User: The target is a bacterial ABM domain-containing protein: MNLPHQPGAYGAQFPDHGRSAADHDKDLPTAVVVAAYYRVHPEDRQSFVDAVIPDVLAARKMPGCIYYAFAADLTDANLFHLVEGWADEAAYERHEQAPSFLAALAHVVKHVRILDRQGIRYEVARQIIDDPRSKVAPA

The starting binder is a nanobody: QLQLVESGGGLVQAGGSMRLSCAASGSISKYFMGWHRQAPGKQRELVAAIIREVITYDDSVKGRFTISRDNTKNTVYLQMNSLKVEDTAVYYCARADLTPTRWNFYWGQGTQVTVSS

Folding the sequences together gives this model.
Amino acid sequence: MNLPHQPGAYGAQFPDHGRSAADHDKDLPTAVVVAAYYRVHPEDRQSFVDAVIPDVLAARKMPGCIYYAFAADLTDANLFHLVEGWADEAAYERHEQAPSFLAALAHVVKHVRILDRQGIRYEVARQIIDDPRSKVAPA
Amino acid sequence: QLQLVESGGGLVQAGGSMRLSCAASGSISKYFMGWHRQAPGKQRELVAAIIREVITYDDSVKGRFTISRDNTKNTVYLQMNSLKVEDTAVYYCARADLTPTRWNFYWGQGTQVTVSS
């Protein structure tokens, strides 16, 4: 996927998709990770996608967002994986109360049959970062 | 345990109005609160839901029904105006605890609404 780091297209080999637009010259520690999946009824797939994209874009701009992405499972087009990374509990909680997140949830509740799901919250004890733009030793 | 108790249902003539109430035994302020309905032989469907400033309605009731809440009384309301025979159903109050790590619905026992022509 070829999205620019700045206005216009850039050919970076490892684009910043899924990562926050915050200053990435800083390695912000992640305190909270959430991993979830949603299996949706095939007829409701596009409705789900349309509902969550605005929330993904808004979440990536929020202070304290380290990572936020939905991805379709390669083996099941109706299975979606969500991964979130937050710098602290307060940042995570602000997103759960954000109008963009609540609007996406309201749309999903109204229009999308969720056939299966699970979500897990992880408290990060230690992280090791492999960032090719960094010259420092891993933490 | 959370308890949801609906009231206010009954018989009403087409074109009439009715207000349903749902009293919760616990706080509702951080949750999706909603009204669903189930007509005989049909699947339960969402009618209206509210969380903070976000409100959604089924298209068939938009402009006729209004959902509201009183967080100090832990109570959710459904004001139903311009009632039609097709609004006849059992109406259920629900609290939905919806985050990526929680996905729970809690239901009341329902209240019957019958609209006569």

Where does it sit?

Model: Against the target's helical stretch from Y92 to K110 and neighboring strands bearing V34, Y38, L82 and R117 to R121. Numbering is sequential along each chain, not an antibody scheme. All structures and binding outcomes here are computed predictions, not measurements.

User: The first round combines binder mutations T56D in CDR2 with T99Y and W103Y in CDR3. T56 grazes target K110, T99 meets target E96, and W103 lies against target Y38, L105 and R117. Would this likely compromise the hold?

Model: Yes, likely severely. No reliable pose emerges, and the blame cannot be divided among the three.

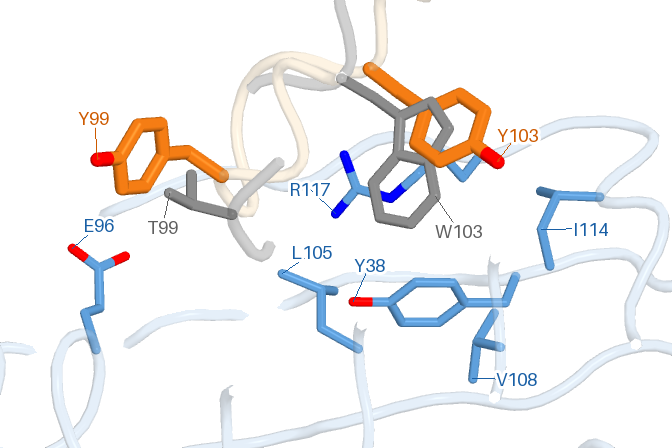
W103Y and T99Y near target Y38, E96, L105 and R117, with old side chains gray, new ones orange and target residues blue. Only one of the repeated predictions is pictured each time, with dashes for its possible hydrogen bonds; the description keeps to bonds found in a majority of the models.

User: In CDR2, R52 hydrogen-bonds to target Q97 and touches target L102. Up, down or flat: how does R52P affect binding?

Model: Down, in the prediction, with no dependable pose. Proline may restrict a backbone that needs flexibility.

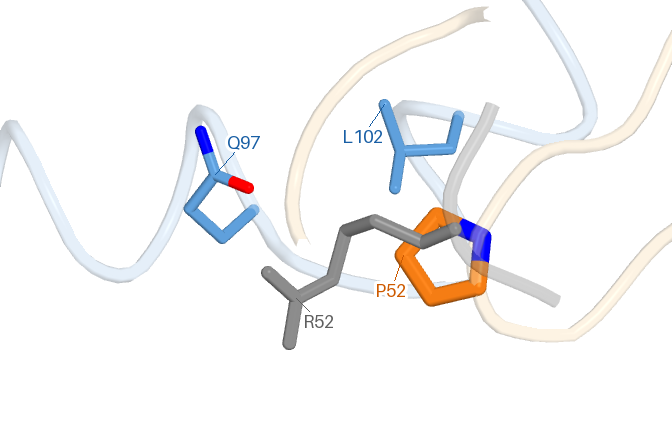
R52P beside target Q97 and L102.

User: What's W103Q likely to do, replacing the ring against target Y38, L105 and R117?

Model: Likely diminish binding. The binder's placement becomes uncertain; polar glutamine presumably cannot replace tryptophan's broad hydrophobic face.

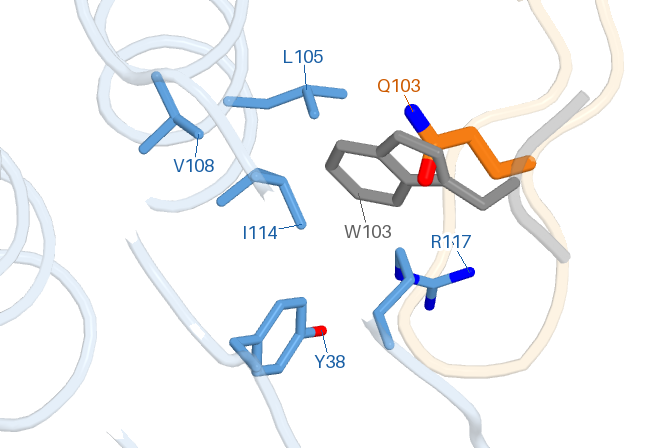
W103Q with target Y38, L105 and R117.

User: Would W103F, keeping an aromatic ring for those same contacts, loosen the hold?

Model: Yes, probably. Again no pose is trustworthy, which suggests that tryptophan's size or shape matters beyond aromaticity.

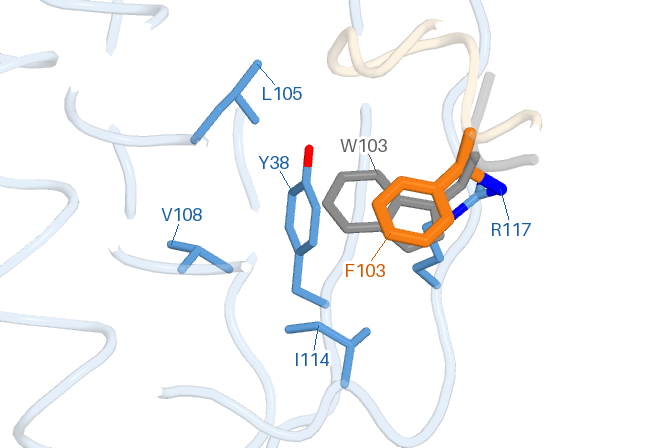
W103F with target Y38, L105 and R117.

User: L98 in CDR3 just brushes target L105 and V109. Up, down or flat for L98F?

Model: Predicted binding goes down. Phenylalanine rests against both, and binder W103 gains target V108, so the contacts don't explain the loss. The starting design remains the baseline.

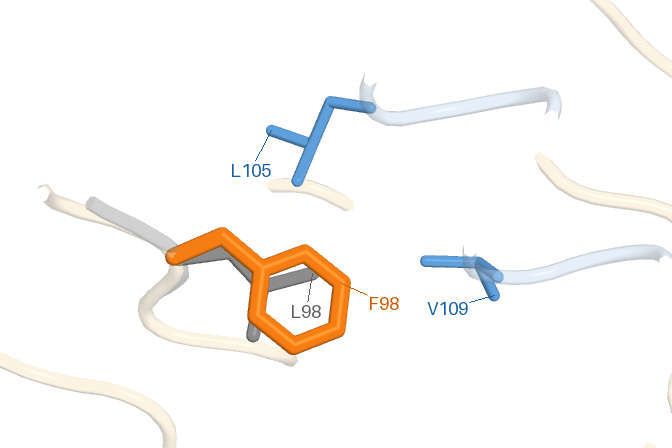
L98F beside target L105 and V109.

User: What's T99S likely to do, trimming the CDR3 residue against target E96?

Model: Likely enhance binding, and it joins the baseline. Serine hydrogen-bonds to target E96 and makes a backbone hydrogen bond with target R117, while binder R52 settles against target Q97. Losing the methyl may let the hydroxyl orient better.

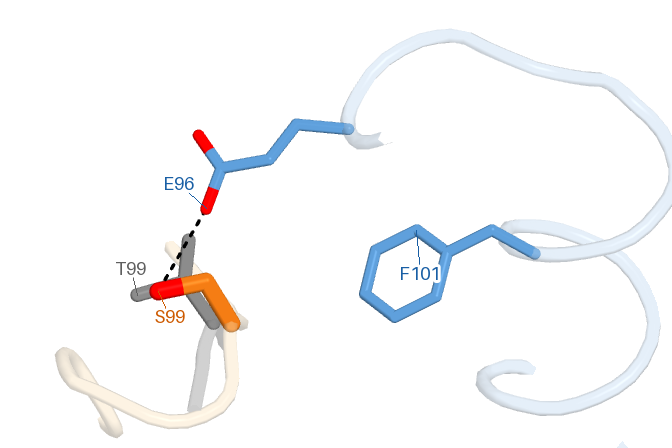
T99S near target E96 and F101.

User: In CDR2, I51 touches target L102 and T56 target A106; in CDR3, T101 covers target V34 and G119 to R121. Would I51V, T56I and T101V together compromise the hold?

Model: Unlikely; it would probably tighten, and all three carry forward. Each keeps its partners. Target K110 trades bonds with binder Y57 and D59 for contacts with binder L46 and D58, and binder S99 loses its backbone bond. Replacing threonines with nonpolar residues may suit these largely hydrophobic patches, though no mutation earns individual credit.

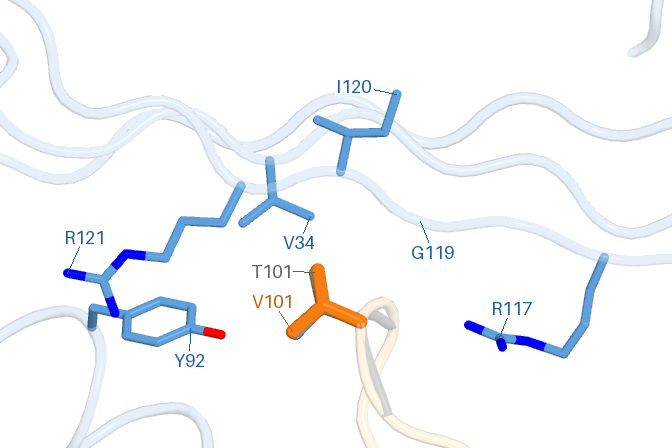
T101V among target V34, G119, I120 and R121.

User: R102 in CDR3 forms a salt bridge with target E96. Up, down or flat for R102P?

Model: Sharply down, by prediction. Proline only skims target R117, the pose shifts, and binder L46 lets go of target K110. Both the lost charge and a stiffened loop could contribute.

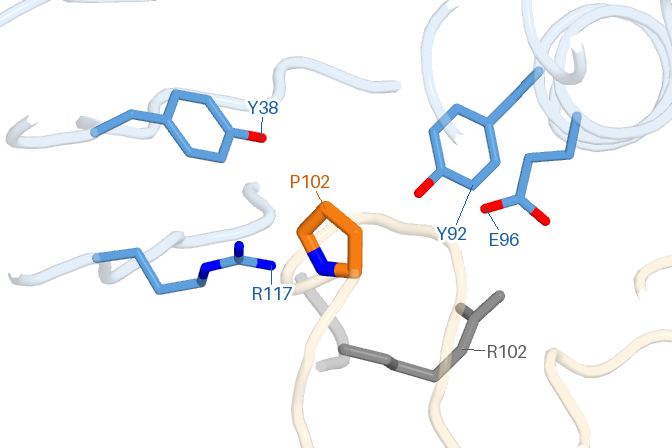
R102P near target Y38, Y92, E96 and R117.

User: Binder A96, in CDR3, has no lasting target contact. What should A96G do?

Model: Likely strengthen binding, so it is kept. Glycine makes no steady contact either, leaving the gain unexplained, though it might help the loop settle.

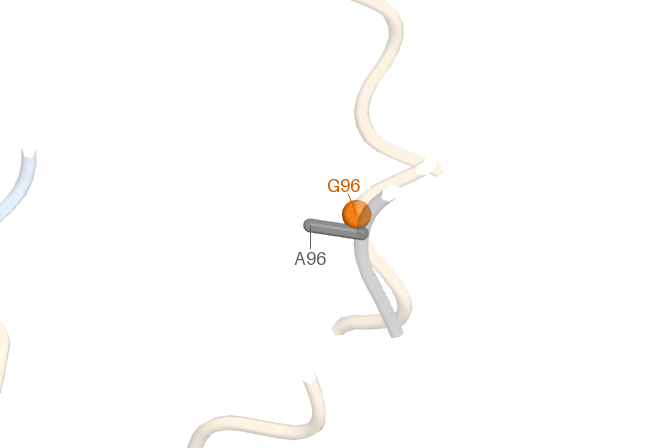
A96G, with no target residue close enough to draw.

User: D58 in CDR2 lies against target K110 and forms a salt bridge with it. Would D58S weaken the hold?

Model: Yes, likely so. Serine hardly reaches that lysine. Binder Y57 and D59 bond to it instead, but apparently cannot make up for a negative charge at position 58.

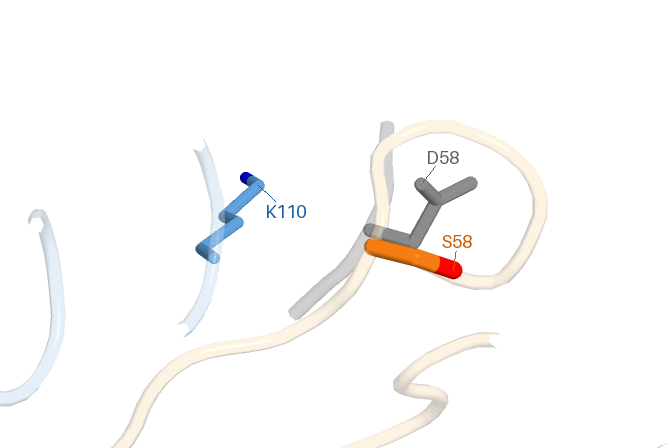
D58S beside target K110.

User: F32 in CDR1 contacts target A106 and V109. In CDR3, P100 meets target L82 and F101 and has a backbone hydrogen bond with target R117, which binder R102 now only grazes. Up, down or flat for F32V, P100V and R102S together?

Model: Far down, as modelled. V32 touches target L105 instead, V100 keeps proline's contacts and takes target V34 from binder V101, and S102 stays peripheral. Lost aromatic bulk or loop rigidity may be responsible, but this round cannot separate them.

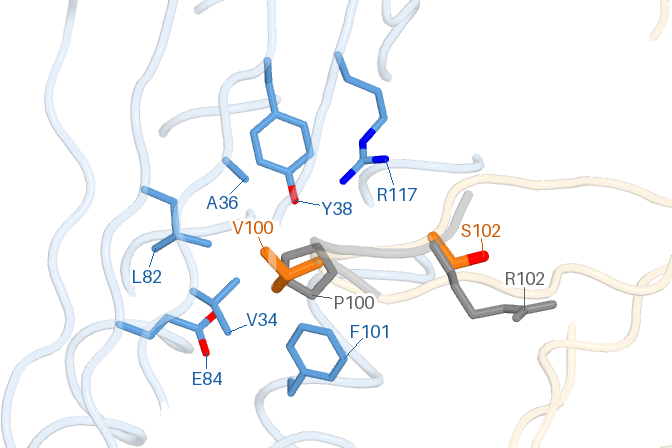
P100V and R102S near target V34, L82, F101 and R117.

User: Binder R52 still hydrogen-bonds to target Q97 and leans on it and target L102. What's R52G likely to do?

Model: Likely improve binding, making a new baseline. Glycine scarcely touches target L102, so contacts don't account for it. Since proline fared worse here, backbone freedom may matter more than arginine's hydrogen bond.

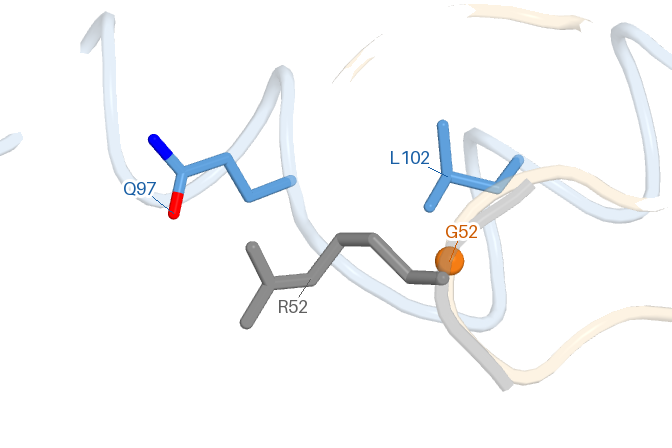
R52G beside target Q97 and L102.

User: Binder S99 now lightly touches target Y38, E96, F101 and R117. Would S99V compromise the hold?

Model: Yes, a large loss is expected. Valine presses on target E96 and F101, while binder F32, L46 and D58 each lose a contact. With serine also beating threonine, a branched side chain here may push the interface out of alignment.

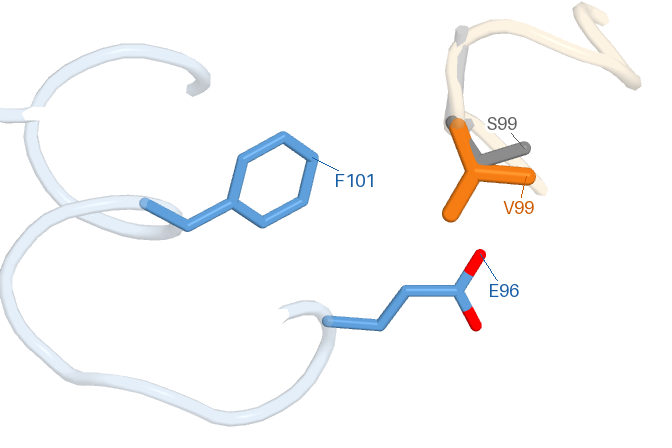
S99V near target E96 and F101.

User: Binder F32 spans target A106 and V109. Up, down or flat for F32I?

Model: Down, the prediction says. Isoleucine keeps only target V109, and binder D58 loses its salt bridge to target K110. The flat ring probably covers this helix better.

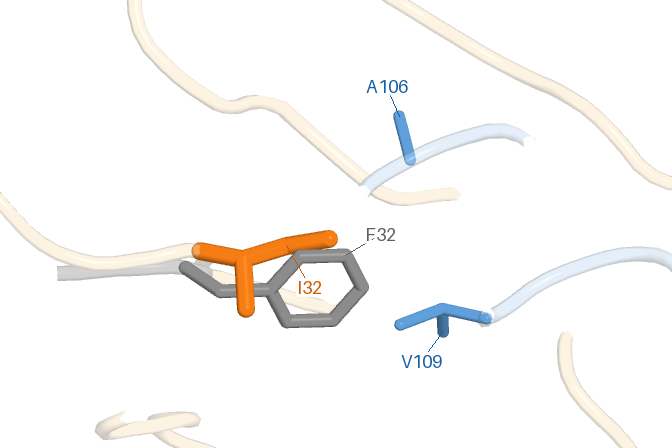
F32I against target A106 and V109.

User: Binder V51 rests on target L102. What's the likely effect of V51L?

Model: It is predicted to diminish binding. Leucine reaches target L105 as well, but binder F32 loses target A106, so the longer side chain may crowd its neighbor.

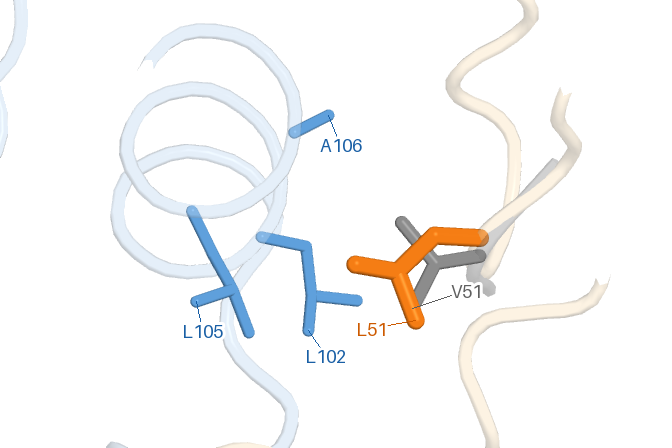
V51L near target L102, L105 and A106.

User: Binder G52 grazes target L102, I56 contacts target A106 and K110, and W103 nestles among target L105, V108, V109, I114 and R117. Would G52L, I56H and W103F together loosen the hold?

Model: Yes, probably drastically, and no credible pose remains. W103F was unfavorable alone on an earlier baseline, making it a suspect, though the other two may contribute.

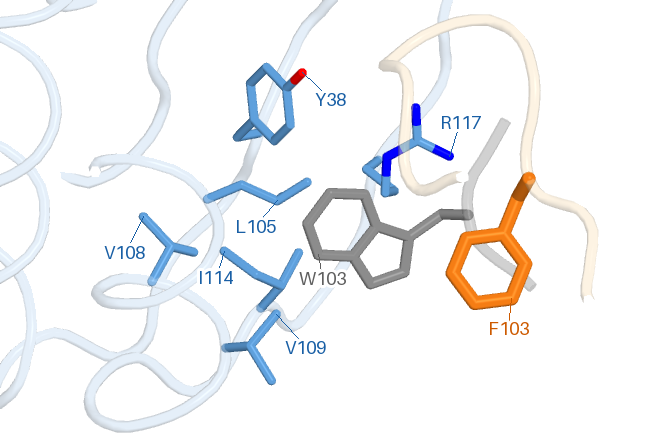
W103F among target L105, V108, V109, I114 and R117.

User: Which design comes out best overall?

Model: The baseline carrying I51V, R52G, T56I, A96G, T99S and T101V, which has a confidently modelled interface and is predicted to bind far better than the start: QLQLVESGGGLVQAGGSMRLSCAASGSISKYFMGWHRQAPGKQRELVAAIVGEVIIYDDSVKGRFTISRDNTKNTVYLQMNSLKVEDTAVYYCARGDLSPVRWNFYWGQGTQVTVSS

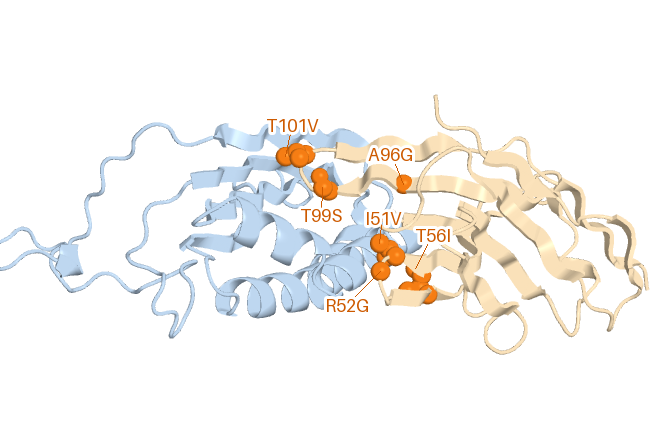
The final complex, with the target pale blue, the binder pale orange and side chains changed from the start as orange spheres.

User: What does this target want from a binder?

Model: The predictions favor a mostly hydrophobic surface. In CDR3, tryptophan at 103 fills the patch around target L105, V108, V109 and I114, while P100 meets target L82 and F101, and V101 covers the target's strands. Binder F32, V51, V54, I56, L98 and F105 line the target helix, and aspartate at binder position 58 pairs with target K110, which framework L46 also holds. Support for binder V51, I56 and V101 comes mainly as a group.

They also favor small residues at certain binder positions: serine at 99 and glycine at 52 and 96. They disfavor replacing binder W103 or F32, removing the charge at 58, putting proline at 52 or 102, and adding bulk at 51, 98 or 99, even where a larger side chain touches more of the target.